User: What is the target?

Reply: It is an LEA type 2 family protein from a Flavobacteriales bacterium, possibly just one domain of it.

User: Here is its sequence: MSRLFAKSSCLLLLVLLLSNCSYKEVVFKGVQDIQVGKFDKAGMEVTATVALENPNSYSINVKDPDVDVFLNNLYLGKAHLDRQVVLAARSSEVYIIPLHASFDGGGGNVLAALISTAISGKGELKLKGTVTGGLGPFFRKKFPFEETEMIDLKGK

And here is the starting minibinder: SEEELEEKAAETALALIEQIREISKNGGGSLRTVLITIIATVFAAGALYILYRRMRKREEEEQQ

The two are predicted to dock like this:
């Protein structure tokens, strides 16, 4: 009995260690500024100045997000990161994030999507794509994501 | 008319930006909130710029 309990305790400890693999979420502290640069046939250049905290003991590398953007199921376009953003370990800093946003067909769906939002009183924003994340200098993996946010225009 | 639709669409884009700002205040510190806030704001601002350019171009044509 004691040997079985000892083995079970060791396995449980290992499971708890794996379950507590300790990614602490990045803390969003605010958007300080959004500067719009060129808007041309290639798209819109944007620089977002964001205050972020990385509570982890390791750096987080964010690169090559490839995000398709939909409003009320109408495809608006794509957003991507012009360069890697590195969140330093145990940091609370302001980051300058360069983005490129391209509108599909020069924004052909923009009018229809906004009118649909006006009629329904709700905007369903969907972000679908991949992002490449890195932990330290050697580990990099592409992660799929799909996020949906319902934006209700009927205020109270 | 196309002018009325564009004006309504611009009003709607402004309303979306306001609600995104409220979501940012209430959304806490998650990475999801950061992504939604940044990307939604960028696309809403771009949509307004596209609509503004279309309205301004129409005004120039009417004055000729």

Where is the site?

Reply: The binder's two helices, joined by a short loop, cover a largely hydrophobic surface formed by the target's strands and a helix bearing Leu114 and Ile115. The target's acidic Glu147 and Glu149 also take part. All structures and binding changes here come from computational prediction, not experiment.

User: Taking the best design so far as the template, what does K8E/I23L/R32H/L35F do across the two helices?

Reply: Predicted binding is reduced. Binder Glu8 and Leu23 keep their predecessors' contacts, and Phe35 reaches the target's Val131. Binder Arg32 formed salt bridges with the target's Glu147 and Glu149, whereas the shorter, mostly neutral histidine contacts only Glu147, with a hydrogen bond. That may contribute, though no edit is isolated.

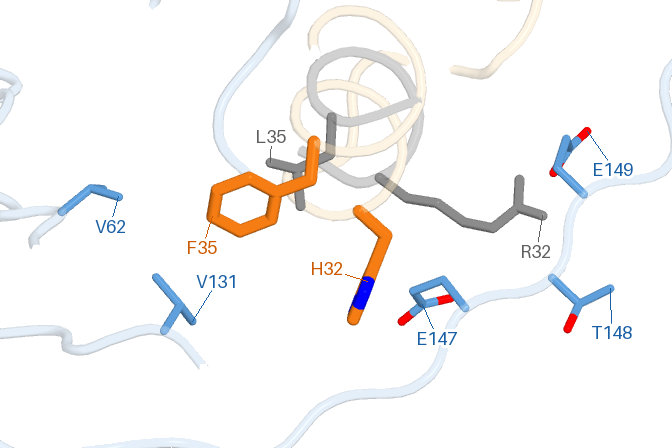
R32H and L35F near the target's Val131, Glu147 and Glu149, with old side chains gray, new ones orange and target residues blue. Dashes in these pictures mark polar contacts in a single prediction; the discussion ignores those that don't recur across predictions.

User: What about L16E/I23N/G29M/I38Y, spanning both helices and the loop?

Reply: This gives a large predicted loss, with no reliable pose. In the template, binder Leu16 lies against the target's Ile151 and Leu153, Ile38 against its Val50, and Gly29 hydrogen-bonds to its Phe28 backbone. A buried charge, a crowded tyrosine or a less flexible loop could each be responsible.

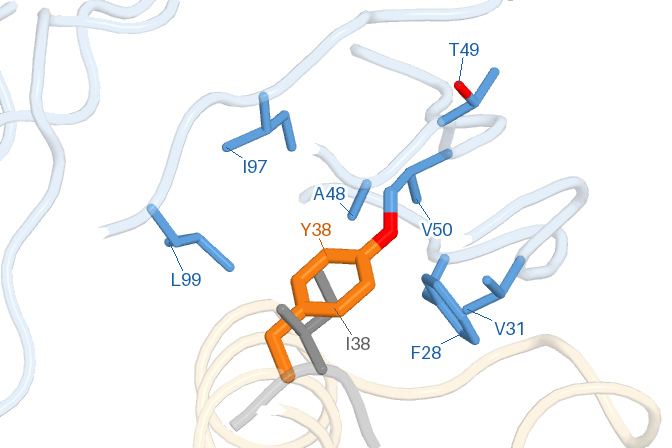
I38Y beside the target's Val31, Ala48 and Val50.

User: And Q19L/L31Q/F43Y/R54M, mostly in the second helix?

Reply: Predicted affinity decreases sharply, and the model cannot place the binder confidently. Binder Phe43 normally fills a pocket lined by the target's Val69, Leu76, Ala79 and Phe103, where a hydroxyl may lack room or a partner. Gln31 also puts a polar group near the target's Val26, so the cause is uncertain.

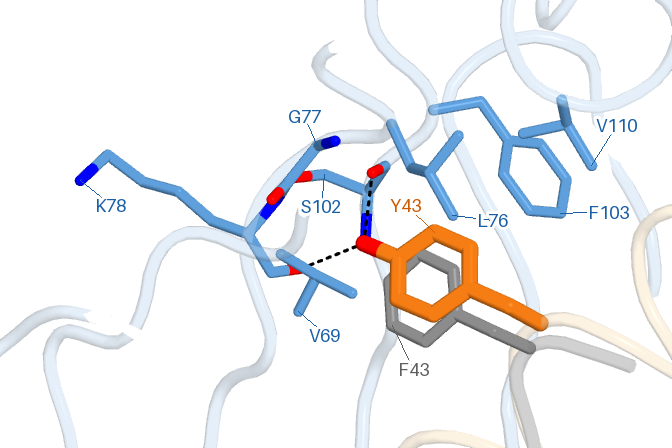
F43Y among the target's Val69, Leu76 and Phe103.

User: How does A9I/L14I/V42I fare, with an isoleucine at each?

Reply: The predicted loss is large, again without a dependable pose. In the template's first helix, Ala9 faces the target's Leu114 and Leu14 has no steady contact; in the second, Val42 meets the target's Val46. Added branched bulk may disturb a close fit.

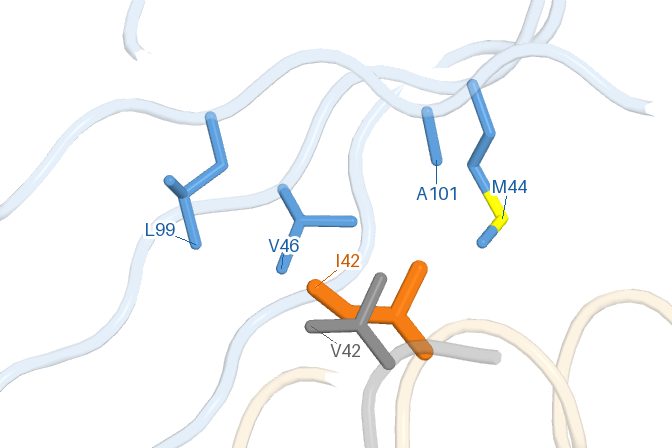
V42I next to the target's Met44, Val46 and Ala101.

User: What happens with L5Q/T37I/F43Y?

Reply: Predicted binding is greatly reduced, and the pose is uncertain. Binder Leu5, early in the first helix, had covered the target's Ile115, while Thr37 only grazed its Phe28. F43Y now appears in two large losses, which casts suspicion on the hydroxyl without proving it responsible.

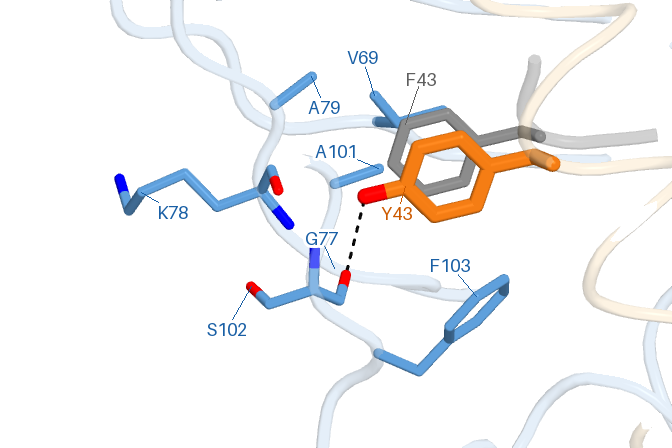
F43Y with the target's Val69, Ala79 and Phe103.

User: What about A10M/S24A in the first helix, together with L48V in the second?

Reply: That is a predicted gain, and it becomes the template. None of the new side chains steadily touches the target. Elsewhere, binder Thr37 and Ile38 pick up the target's Val31 and Ala48, while Ala47 loses its Val110. The contacts offer no clear explanation, though alanine favors a helix more than serine does.

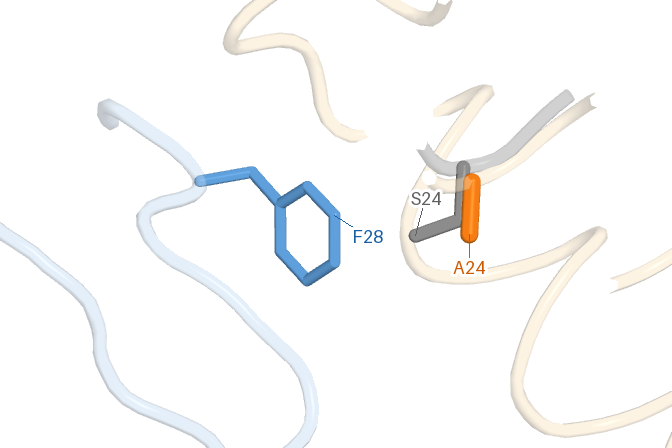
S24A near the target's Phe28.

User: And I20L/V34A/I36F/L51V, again across both helices?

Reply: Predicted affinity increases, so these edits are carried forward too. Binder Ile36 touched the target's Glu149, and Phe36 extends over its Leu125, Leu127 and Glu147 as well. Binder Leu20 also reaches that Leu125, while Ala34 stays on the target's Phe28. New backbone hydrogen bonds link binder Ala24 and Gly28 to the target's Val31 and Phe28, respectively. Fuller hydrophobic coverage and backbone pairing plausibly both help.

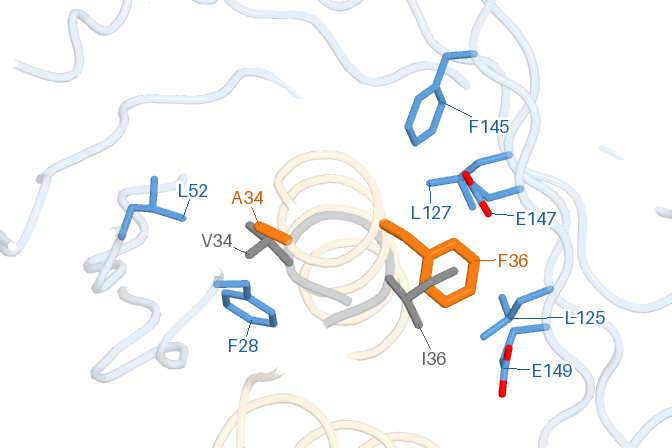
I36F and V34A with the target's Phe28, Leu125, Leu127 and Glu149.

User: What does G46L do alone, in the second helix?

Reply: It gives a predicted loss. Binder Gly46 only brushed the target's Phe39, Met44 and Phe103. Leucine presses against them, but binder Ile50 loses contact with that Phe39. The glycine probably lets the helix sit close, so extra contact need not mean a better fit.

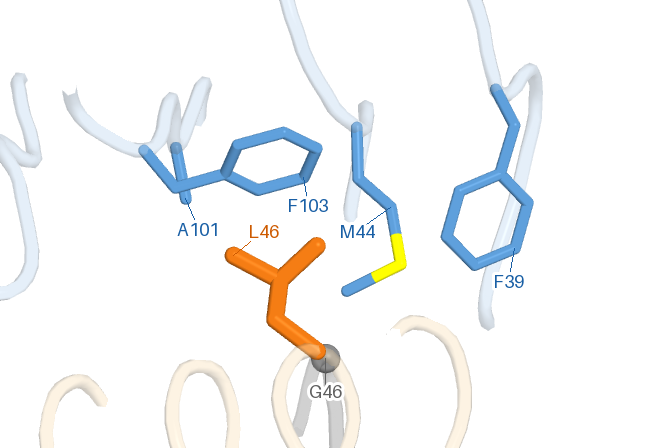
G46L facing the target's Phe39, Met44 and Phe103.

User: What about L31F/I38D/F43E/A47H in that same helix?

Reply: Predicted binding is heavily reduced, with no trustworthy pose. Binder Ile38 lay on the target's Val50 and Phe43 filled the pocket, so burying carboxylates there is likely costly. Phe31 might also crowd the target's Val26, Leu52 and Val62, where leucine fitted.

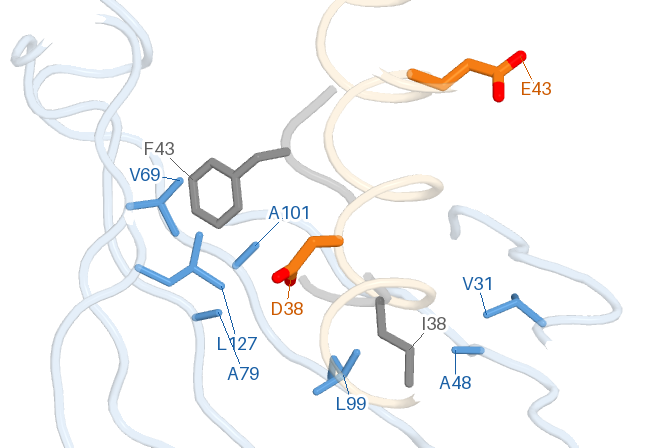
F43E and I38D, laid onto the template's pose, near the target's Ala48, Val69 and Ala79.

User: How does R32K/A47Y/Y49Q compare, also in the second helix?

Reply: Predicted binding is essentially unchanged, and the template stays. Binder Lys32 keeps the target's Phe145 but loses the salt bridge to its Glu147. Binder Tyr47 reaches the target's Leu71, Leu76 and Phe103, and Gln49 still meets its Phe39. Either these changes matter little or they cancel.

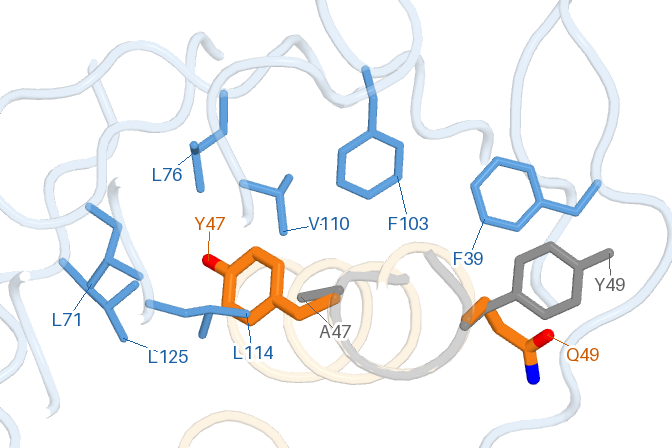
A47Y and Y49Q with the target's Phe39, Leu71, Leu76 and Phe103.

User: And I39V alone, midway along that helix?

Reply: Predicted affinity holds about level, so isoleucine stays. Valine touches the same target residues, Val67, Ala79 and Leu127, suggesting that the extra carbon adds little.

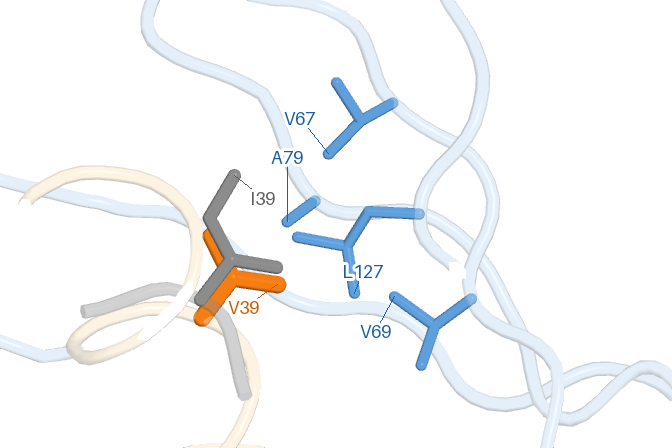
I39V against the target's Val67, Ala79 and Leu127.

User: What does A24I/G27V/S30I do in and around the loop?

Reply: Predicted affinity decreases. Binder Val27 gains contact with the target's Phe28, and Ile30 hardly touches it. However, the backbone hydrogen bonds from binder positions 24 and 28 disappear. Branched side chains may keep the turn from matching the target's strand.

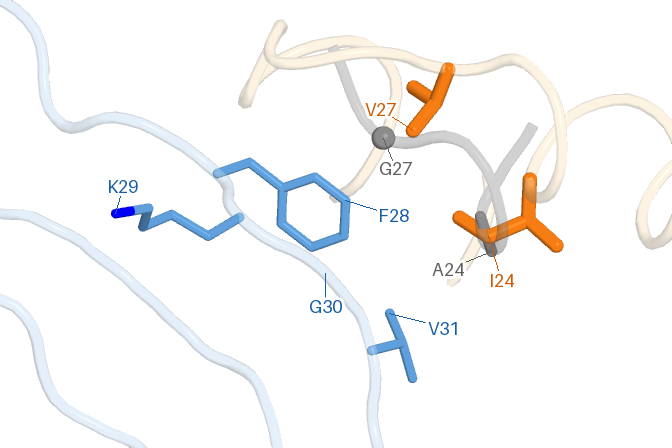
A24I and G27V along the target's Phe28 to Val31.

User: What about A24G/F43L/I50M/R54W?

Reply: The result is a predicted loss. Binder Gly24 keeps the backbone bond but gives up side-chain contact with the target's Val31. Binder Leu43 reaches only the target's Val69 and Phe103, probably underfilling the pocket. Further along, Met50 shifts toward the target's Gly106 and Gly107, and Trp54 adds its Val110, evidently without making up the difference.

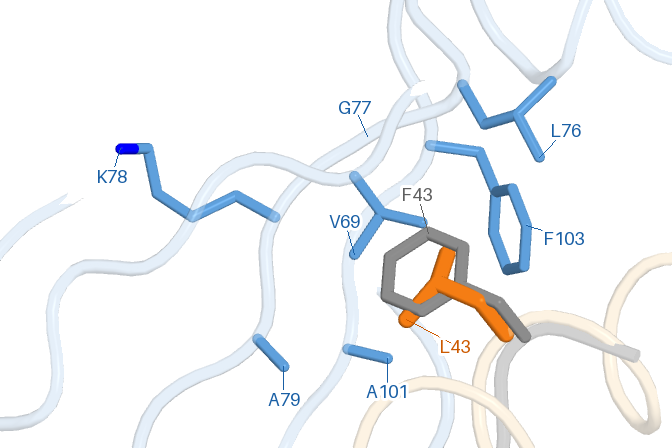
F43L among the target's Val69, Leu76, Ala79 and Phe103.

User: And A40S/V42L/Y49F/R54N, all in the second helix?

Reply: There is no clear predicted change, so they are not kept. Binder Leu42 adds the target's Ala101, Phe49 stays on its Phe39, and Asn54 lets go of its Leu111. Ser40 remains marginal. Position 42 can apparently take a larger side chain, at least in this combination.

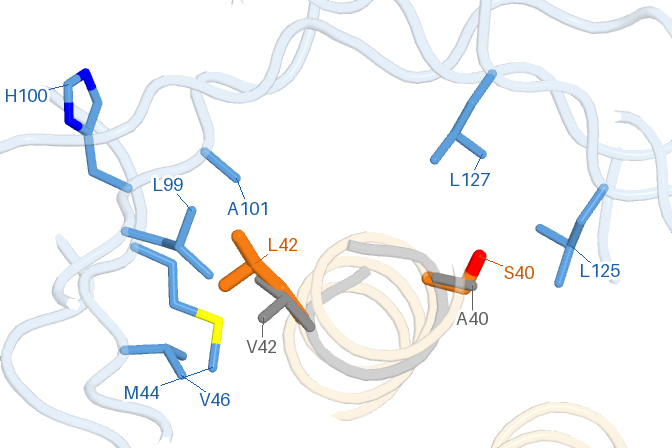
V42L and A40S near the target's Val46, Ala101 and Leu125.

User: What does I17L do in the first helix?

Reply: Predicted binding is improved, making this the new template. Neither residue steadily touches the target, and the only contact change is binder Thr37 leaving the target's Phe28, which does not explain the gain. Leucine may suit the helix or the binder's own core better.

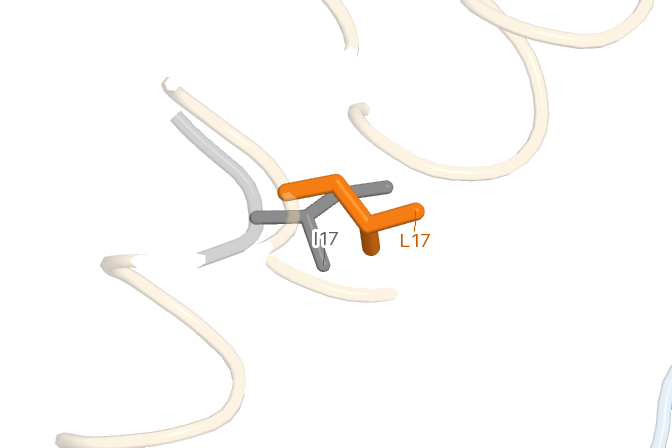
I17L, with no target residue close enough to be drawn.

User: How about T12Q/A24Y/R32Y?

Reply: Predicted binding is reduced. In the first helix, Gln12 hydrogen-bonds to the target's Thr117 and reaches its Lys156, but Ala15 and Leu16 lose its Leu153. Binder Tyr24 keeps alanine's contacts, while Tyr32 loses the salt bridge to the target's Glu147. Lys32 lost that too with no net penalty, so the bridge alone may not explain this.

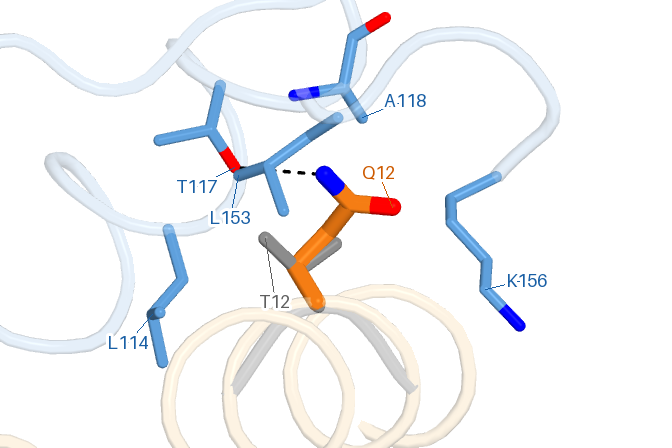
T12Q beside the target's Thr117, Leu153 and Lys156.

User: Which design is best overall?

Reply: The one combining A10M/S24A/L48V, I20L/V34A/I36F/L51V and I17L, with a large predicted gain over the start and a confidently modelled interface.

Its sequence is: SEEELEEKAMETALALLEQLREIAKNGGGSLRTALFTIIATVFAAGAVYIVYRRMRKREEEEQQ

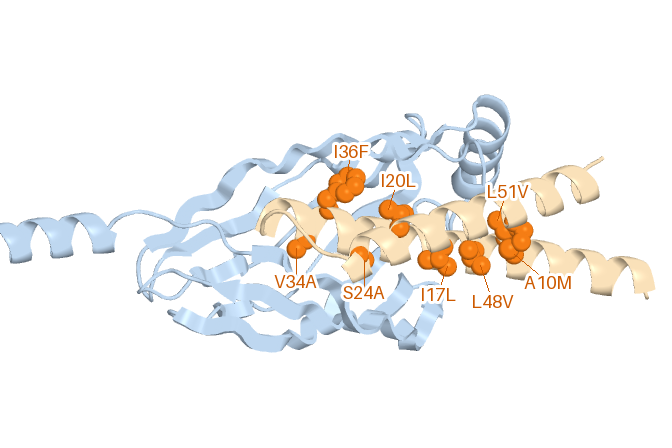
The final complex, with the target pale blue, the binder pale orange and side chains that differ from the start as orange spheres.

User: What does this target want from a binder?

Reply: The predictions favor a closely fitted hydrophobic face. On the second helix, that means Phe43 in the pocket by the target's Val69 and Phe103, Phe36 over its Leu125 and Leu127, and aliphatic residues at binder positions 31, 38, 39, 42 and 50. Binder Arg32 complements the target's Glu147, though it may be replaceable.

On the first helix, they favor Ala9 and Thr12 against the target's Leu114, Leu16 and Leu20 on its hydrophobic patches, and Leu17 away from the interface. Ala24 and a glycine-rich loop allow backbone pairing with the target's Phe28 and Val31.

They disfavor leucine in place of binder Gly46. Less certainly, since those edits came in groups, they argue against charges at positions 16, 38 and 43, tyrosine or leucine at 43, and branched residues around the turn.